The starting design is a 92-residue minibinder that lays two helices across a helix, a strand and the neighbouring loops of its target, the UPF0235 protein FP803_01050.

Target sequence: MQSHLAGLQLIDKIKQDVIKVILKPNSSKSRIVKFNSEREAYIIDIKAPAQDNKANIEIVKFLSRALKKDVKIIKGFKSREKLIKISPKE

Starting binder: NENLTEEELIDIKLNQLFNRLMKPFMASEAKGKKYSDRAYRKMMKFVLDFMEENGLPEGIDEAFDAALPDFFEEIEDDYEKEQKAKKKGGNQ

Folding the sequences together gives this model.
Amino acid sequence: MQSHLAGLQLIDKIKQDVIKVILKPNSSKSRIVKFNSEREAYIIDIKAPAQDNKANIEIVKFLSRALKKDVKIIKGFKSREKLIKISPKE
Amino acid sequence: NENLTEEELIDIKLNQLFNRLMKPFMASEAKGKKYSDRAYRKMMKFVLDFMEENGLPEGIDEAFDAALPDFFEEIEDDYEKEQKAKKKGGNQ
């Protein structure tokens, strides 16, 4: 209960055009876990295997649905640390 | 910026090509299509193979855009075959 509300509250607070994320693969579901202030990044659980190229697809689909915006990866194609561009839907 | 390594330039281009590839597929899924894991593996392989075969030449964006229609046709043909297989498998 409480962790679901915390993730939803984090979604509402994302106002930046660009965010850094750190992906944690091999999760049972995709969710925003927390903001790590030392890394200046959102920690995100991803429902995808660690070595599977599907993580990039999953993060774009997950964030686009959660934020109701267009989402693009701008850095970190092969990295768990990625920069994500967020823009209004066309 | 002007001091980007080759690895950083490759990463930037990979992300740009991936984003351009995914746009029409996400639009199709919004309309109700559900592509298989195999289709998504082909999408990722297409981007990675394209970069491995071409590197970072001038005109890479135009070359990638020129290759997209044939790739989309392959994915849609696969989709149709997979839908037909599901119907036959469900009645057999």

The binder's first helix runs Asp11, Asn15 and Asn19 along target residues Lys72 to Phe77. Binder Leu14, Phe18, Met44 and Leu48 gather around target Phe77, while binder Met22 and Tyr40 rest on target Ile57. Binder Glu29 and Asp37 form salt bridges with target Lys61 and Lys54, respectively.

All structures and changes in binding here are computed, and none is measured. Each design makes replacements in the best binder so far, called the reference.

## Design 1: Glu53 and Gly89

What happens with lysine in place of both Glu53 and Gly89?

Prediction: The pair is expected to enhance affinity, and both lysines carry forward. Neither position touches the target steadily, before or after, and binder Asn15 loses its contact with target Lys75. The contacts do not explain the gain.

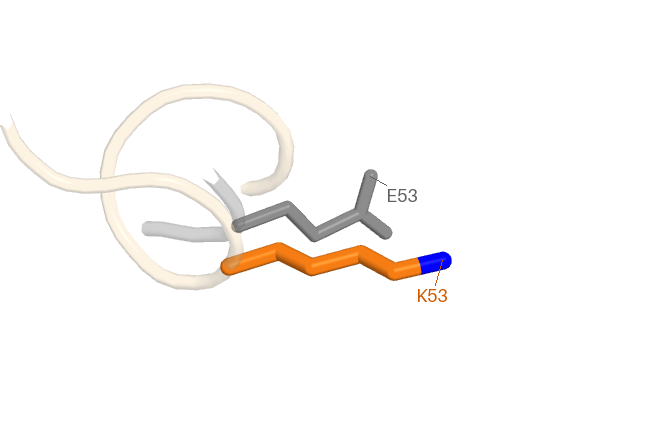
Lysine in place of Glu53, with the old side chain gray and the new one orange; target residues, blue in close-ups, are too distant to appear. In every panel, a dashed line is a polar contact in that particular model; the text counts only contacts that most of the models share.

## Design 2: Asp11, Asn15 and Tyr40

How does the binder fare with tryptophan in place of Asp11, isoleucine in place of Asn15 and glutamate in place of Tyr40?

Prediction: Together they are predicted to diminish binding sharply, and no reliable bound arrangement emerges. In the reference, Asp11 hydrogen-bonds to the backbone of target Gly76 and Phe77, Asn15 lies against the target strand, and Tyr40 covers target Ile57. Losing any of these could matter.

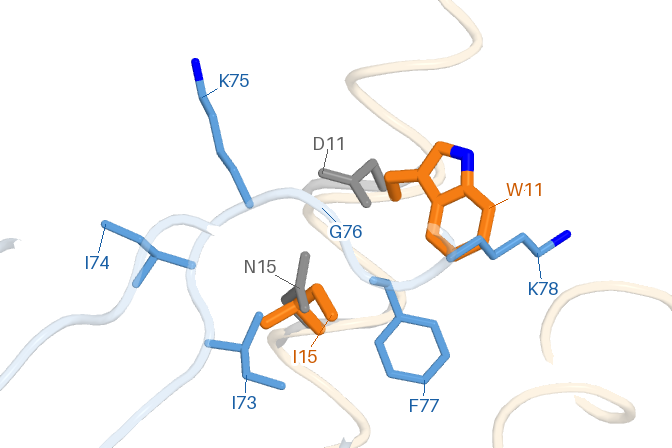
Tryptophan in place of Asp11 and isoleucine in place of Asn15, overlaid on the reference pose beside target Ile73 through Lys78.

## Design 3: Asn19

What does valine in place of Asn19 do?

Prediction: It is expected to reduce affinity greatly, and the binder cannot be placed with confidence. Asn19 rests against target Lys72 and hydrogen-bonds to the backbone of target Ile73. Valine's side chain has no polar group, so the likely cost is that bond.

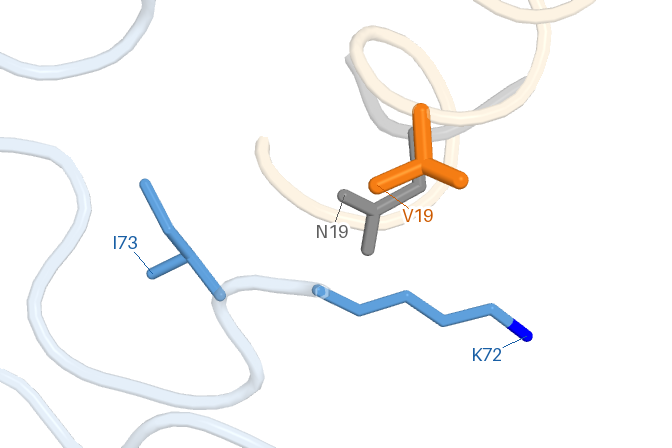
Valine in place of Asn19, overlaid on the reference pose beside target Lys72 and Ile73.

## Design 4: Asn19, Arg41 and Met44

What about threonine in place of Asn19, methionine in place of Arg41 and leucine in place of Met44?

Prediction: Binding is predicted to diminish steeply, with no dependable pose. Arg41 only grazes target Asp52, whereas Met44 nestles among target Asn53, Asn56, Ile57 and Phe77. Branched leucine may fit there poorly, or threonine may miss Asn19's hydrogen bond.

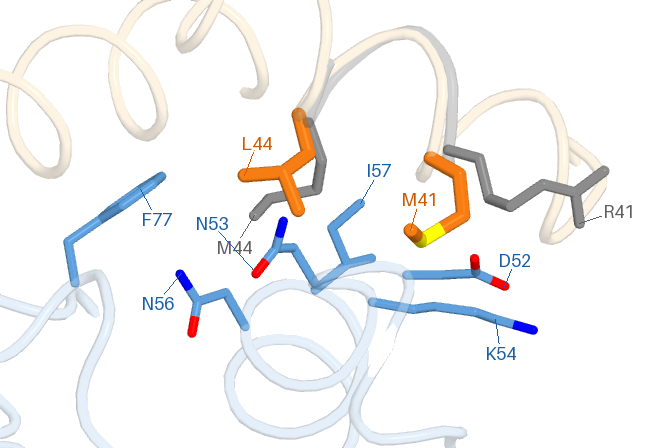
Leucine in place of Met44 and methionine in place of Arg41, overlaid on the reference pose near target Asp52, Asn53, Ile57 and Phe77.

## Design 5: Asn15

How does tryptophan in place of Asn15 compare with the reference?

Prediction: This replacement is predicted to diminish binding severely, leaving the binder's position uncertain. Asn15 fits against target Ile73, Ile74 and Phe77. Those hydrophobic neighbours might seem to invite a large ring, but there is probably too little room.

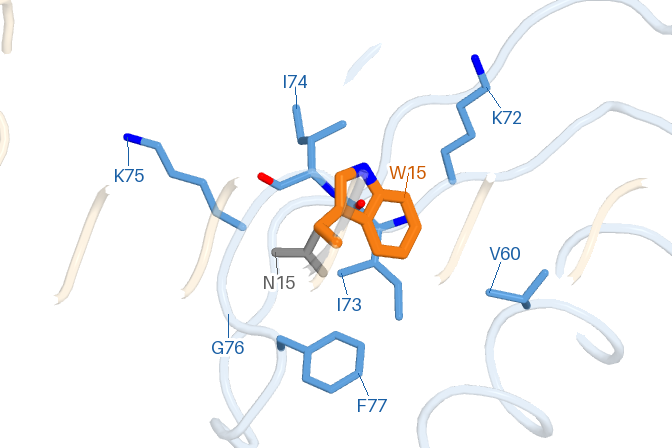
Tryptophan in place of Asn15, overlaid on the reference pose beside target Val60 and Lys72 through Phe77.

## Design 6: Phe18

What follows from tyrosine in place of Phe18?

Prediction: The added hydroxyl is expected to reduce affinity greatly, and no convincing complex results. Phe18 sits among target Asn56, Ile57 and Phe77. A hydroxyl there may crowd its neighbours or be buried without a hydrogen-bond partner.

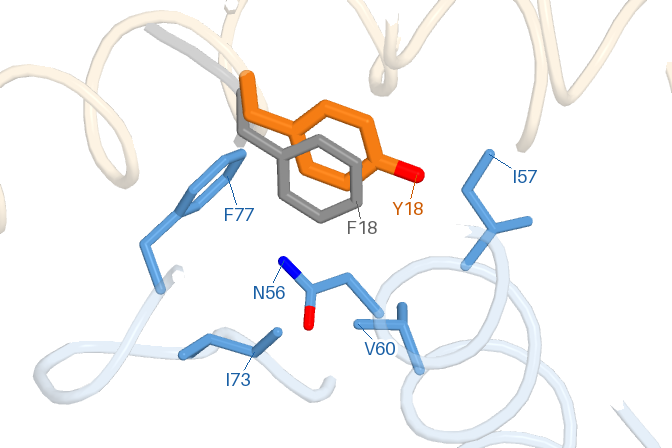
Tyrosine in place of Phe18, overlaid on the reference pose among target Asn56, Ile57, Val60, Ile73 and Phe77.

## Design 7: Leu14

Which way does valine in place of Leu14 move the design?

Prediction: Greatly diminished binding is predicted, without a trustworthy pose. Leu14 leans on the ring of target Phe77. Valine is also hydrophobic, but it is shorter and less suited to a helix, so reach and shape seem to count.

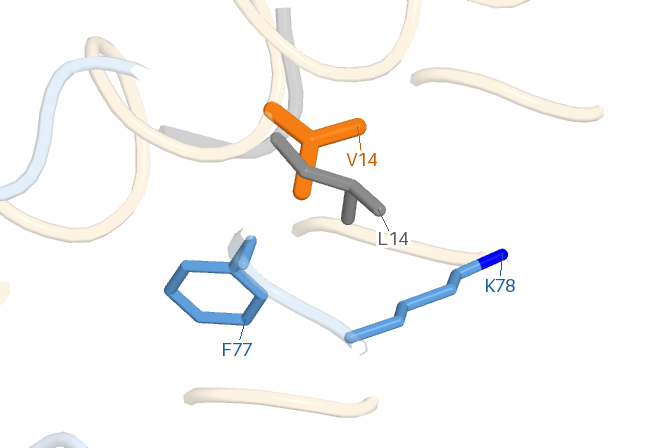
Valine in place of Leu14, near target Phe77 and Lys78.

## Design 8: Asn19

And tryptophan in place of Asn19?

Prediction: It is expected to reduce affinity sharply, with the binding arrangement unresolved. The bulky ring probably cannot reproduce asparagine's hydrogen bond to the backbone of target Ile73. As with valine, hydrophobic surface seems a poor substitute for a well-placed amide.

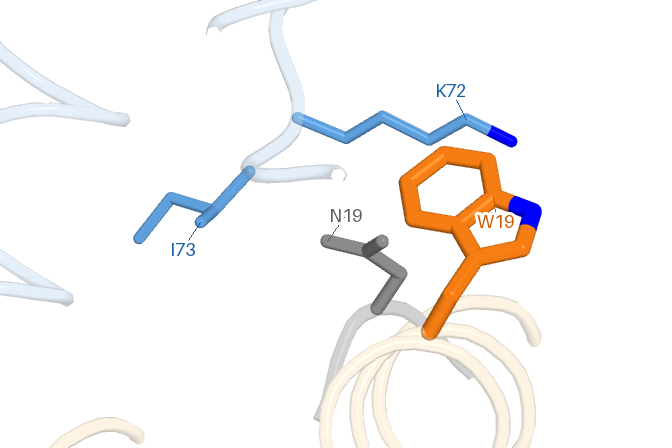
Tryptophan in place of Asn19, beside target Lys72 and Ile73.

## Design 9: Asp11 and Tyr40

What comes of tryptophan in place of both Asp11 and Tyr40?

Prediction: The pair is predicted to diminish binding greatly. Binder Trp11 lies against target Phe77 and Lys78 but gives up aspartate's backbone hydrogen bonds. Binder Trp40 keeps contact with target Ile57 and reaches target Lys61.

Elsewhere, binder Asn15 trades contact with target Ile74 for a hydrogen bond to the target Ile73 backbone, and binder Met22 meets target Val60. However, binder Glu29 and Asp37 lose their salt bridges. The new contacts apparently cannot repay the lost polar ones.

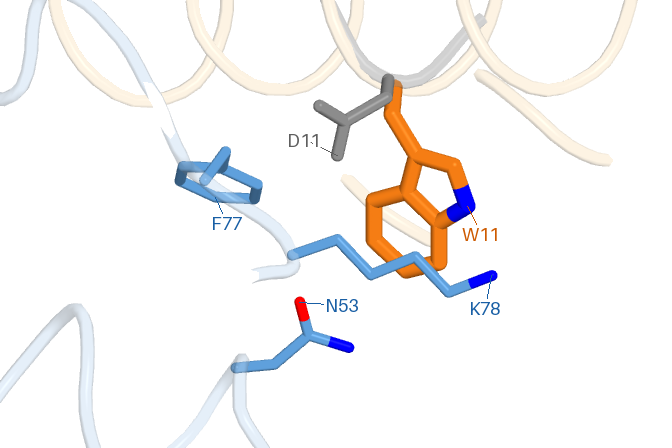
Tryptophan in place of Asp11, with the old binder overlaid on the new pose, near target Asn53, Phe77 and Lys78.

## Design 10: Asn15, Met44 and Leu48

What if we put glutamine in place of Asn15, histidine in place of Met44 and isoleucine in place of Leu48?

Prediction: Much reduced affinity is expected, and no pose is credible. All three original residues touch target Phe77. Glutamine adds length, histidine adds polarity and isoleucine moves a branch, any of which could disturb the fit around that ring.

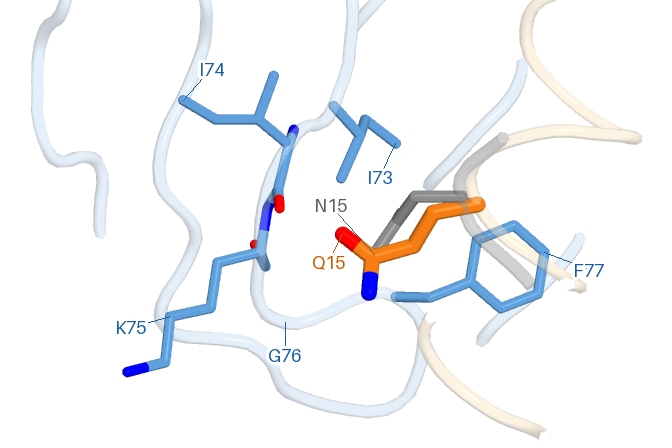
Glutamine in place of Asn15, beside target Ile73 through Phe77.

## Design 11: Asp11, Leu14 and Met22

How do tyrosine in place of Asp11, proline in place of Leu14 and phenylalanine in place of Met22 fare?

Prediction: They are predicted to diminish binding severely, with no secure placement. Tyrosine removes the carboxylate that holds the target loop, proline tends to break helices, and phenylalanine may crowd target Ile57. Their effects cannot be separated.

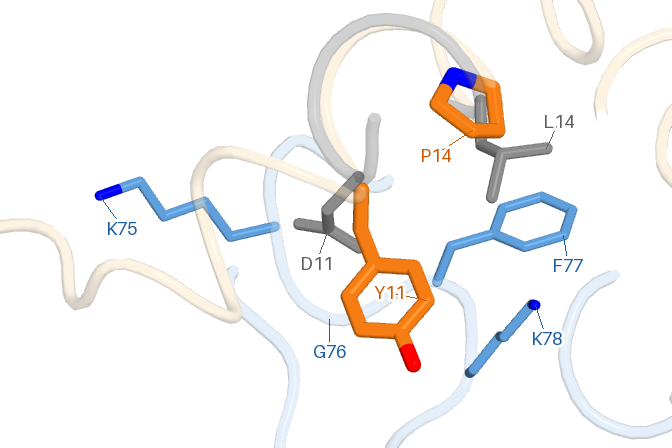
Tyrosine in place of Asp11 and proline in place of Leu14, overlaid on the reference pose beside target Lys75 through Lys78.

## Design 12: Leu14 and Asn15

What results from methionine in place of Leu14 and isoleucine in place of Asn15?

Prediction: The combination is expected to reduce affinity steeply, and how it would sit is unclear. Both original residues touch target Phe77. Flexible methionine may support that ring less well, or branched isoleucine may sit awkwardly against the target strand.

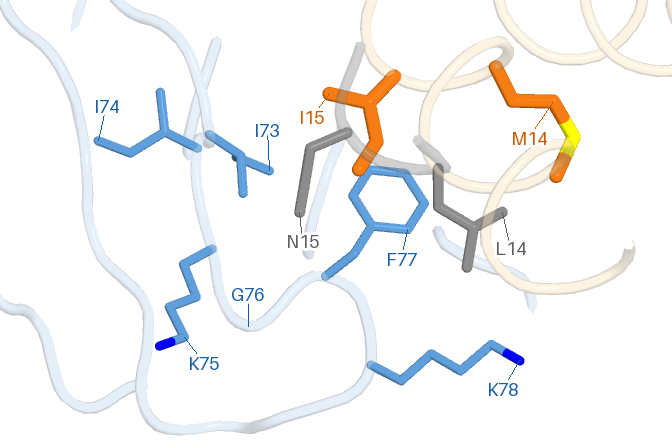
Isoleucine in place of Asn15 and methionine in place of Leu14, beside target Ile73 through Lys78.

## Design 13: Lys23, Asp37 and Arg41

Where do arginine in place of Lys23, methionine in place of Asp37 and lysine in place of Arg41 lead?

Prediction: Binding is predicted to diminish greatly. Binder Lys23 only brushes target Glu90, and arginine finds no steady partner. Binder Met37 still touches target Lys54 but cannot form aspartate's salt bridge, while binder Lys41 brings a positive charge against that same lysine. Attraction plausibly gives way to repulsion.

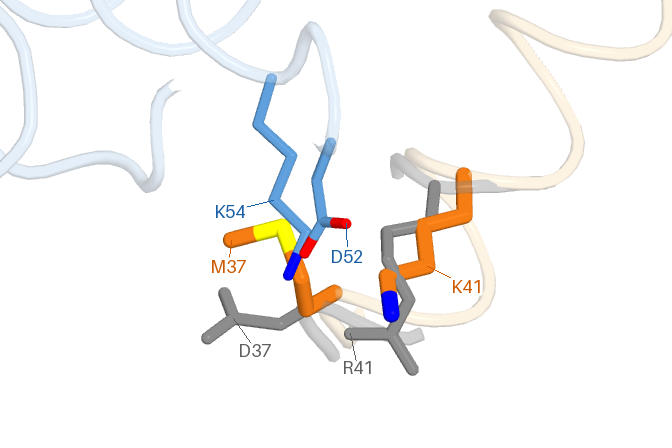
Lysine in place of Arg41 and methionine in place of Asp37, near target Asp52 and Lys54.

## Design 14: Asp11 and Phe18

What is the effect of asparagine in place of Asp11 and leucine in place of Phe18?

Prediction: These are expected to reduce affinity sharply, leaving no reliable model of the complex. Neutral asparagine may hold the backbone of target Gly76 and Phe77 less firmly, and leucine may underfill the space between target Ile57 and Phe77.

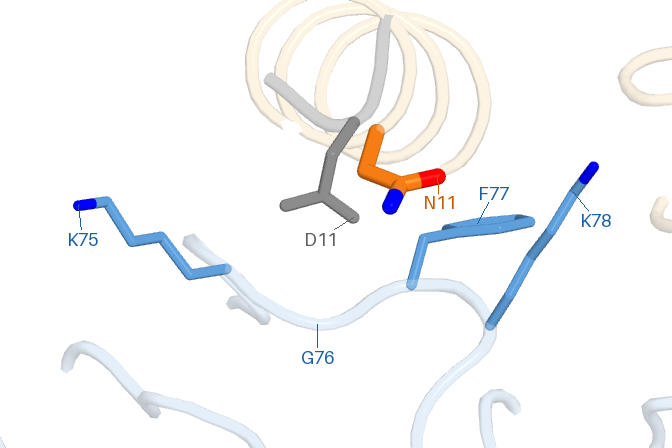
Asparagine in place of Asp11, overlaid on the reference pose beside target Lys75 through Lys78.

## Design 15: Phe18, Asn19 and Met44

How about tryptophan in place of Phe18, leucine in place of Asn19 and asparagine in place of Met44?

Prediction: Severely diminished binding is predicted, and the pose is in doubt. Leucine cannot keep the side-chain hydrogen bond to target Ile73. Around target Ile57 and Phe77, tryptophan may be too large and asparagine too polar.

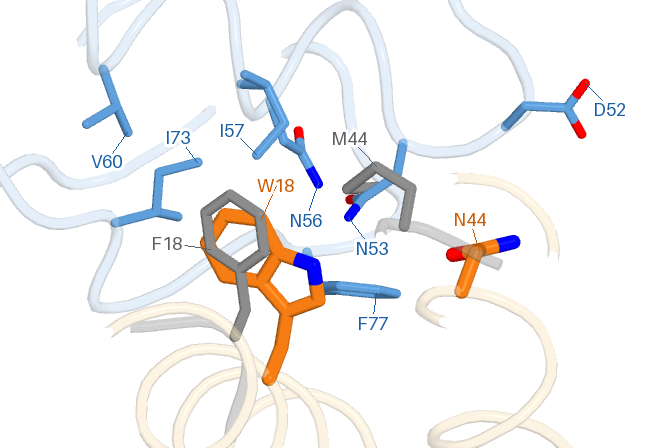
Tryptophan in place of Phe18 and asparagine in place of Met44, near target Asn53, Asn56, Ile57 and Phe77.

## Design 16: Leu14 and Asn19

What changes with aspartate in place of Leu14 and arginine in place of Asn19?

Prediction: The two are expected to reduce affinity greatly, with no clear docking position. Aspartate puts a charge where leucine covers target Phe77, and arginine is probably too long to copy asparagine's bond to target Ile73.

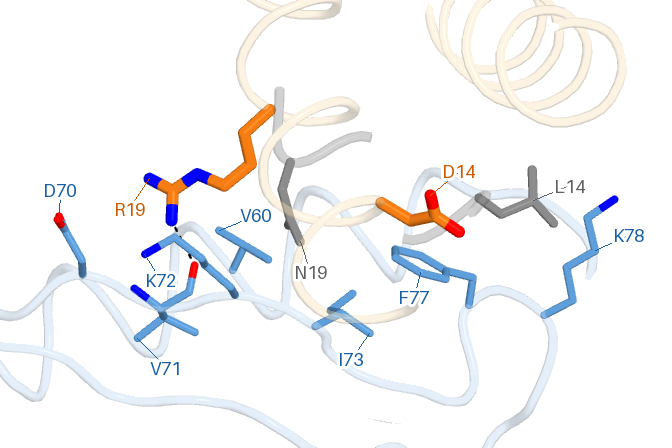
Arginine in place of Asn19 and aspartate in place of Leu14, near target Asp70 through Ile73, Phe77 and Lys78.

## Design 17: Tyr40

What does valine in place of Tyr40 do?

Prediction: It is predicted to boost binding, and this design succeeds design 1 as the reference. Valine keeps the contact with target Ile57 and adds target Lys54. Binder Met22 now reaches target Val60, and binder Phe25 meets target Ile57, suggesting that the binder settles more snugly onto the target helix.

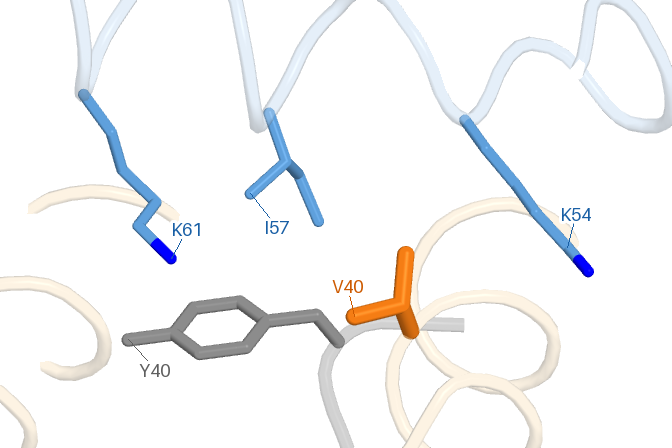
Valine in place of Tyr40, beside target Lys54, Ile57 and Lys61.

## Design 18: Val40, Phe72 and Lys89

What happens with tyrosine in place of Val40, tryptophan in place of Phe72 and glycine in place of Lys89?

Prediction: Enhanced affinity is expected, and all three replacements enter the reference. The restored Tyr40 keeps valine's contacts with target Lys54 and Ile57 and hydrogen-bonds to target Lys61. Binder positions 72 and 89 have no steady target contact, before or after.

The hydrogen bond may help, but valine outranks tyrosine in design 17, so context seems to matter. Trp72, in the binder's third helix, might act through the fold, though no replacement can be credited alone.

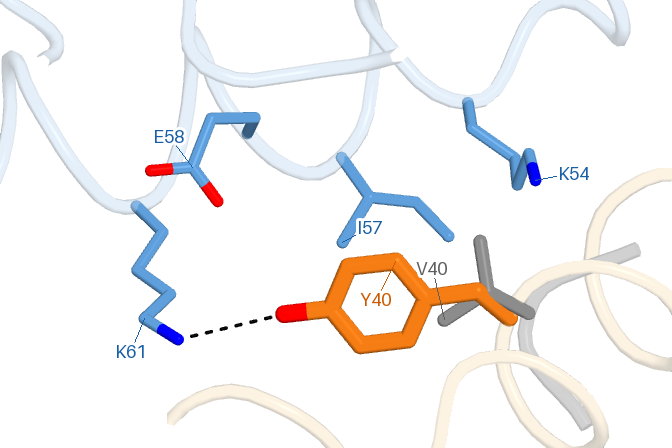
Tyrosine in place of Val40, beside target Lys54, Ile57, Glu58 and Lys61.

## Design 19: Asn15, Asn19 and Met44

How do tyrosine in place of Asn15, aspartate in place of Asn19 and histidine in place of Met44 compare?

Prediction: They are predicted to diminish binding sharply, with no dependable pose, so the reference stands. Tyrosine may crowd the target strand, and histidine may fit poorly beside target Ile57 and Phe77. Aspartate resembles asparagine in shape but lacks the donor that probably bonds to target Ile73.

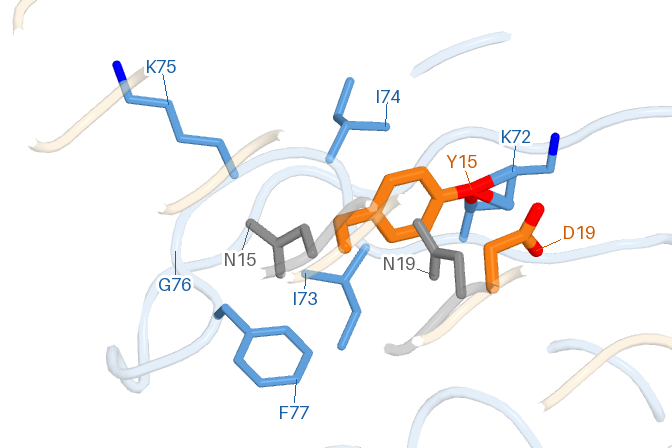
Tyrosine in place of Asn15 and aspartate in place of Asn19, beside target Lys72 through Phe77.

## What this target wants

The best overall is design 18: NENLTEEELIDIKLNQLFNRLMKPFMASEAKGKKYSDRAYRKMMKFVLDFMEKNGLPEGIDEAFDAALPDFWEEIEDDYEKEQKAKKKGGNQ

It differs from the start only by lysine in place of Glu53 and tryptophan in place of Phe72. Together these are predicted to boost binding greatly, and the interface is modelled with confidence. Neither touches the target steadily, so their benefit is presumably indirect.

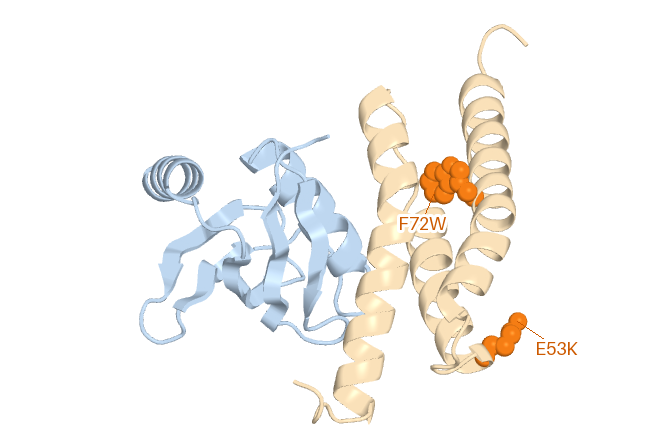
The whole final complex, with the target pale blue, the binder pale orange and the side chains that differ from the start as orange spheres.

Along the target's strand and loop, the predictions favor compact polar binder residues: Asp11 and Asn19 to hydrogen-bond with the backbone, and Asn15 fitted between them. Around target Ile57 and Phe77, they favor closely matched hydrophobic side chains, namely binder Leu14, Phe18, Met22, Met44 and Leu48. The evidence is clearest at binder positions 14, 15, 18 and 19, where single replacements are each expected to reduce affinity greatly.

The favored designs also keep acidic Glu29 facing target Lys61 and, in the best design, Arg65, with Asp37 facing target Lys54. Binder position 40 covers target Ile57 with valine or tyrosine, depending on context. The predictions argue against bulky residues along the target strand, added polarity or altered shape in the hydrophobic cluster, and giving up the acidic partners of the target's lysines.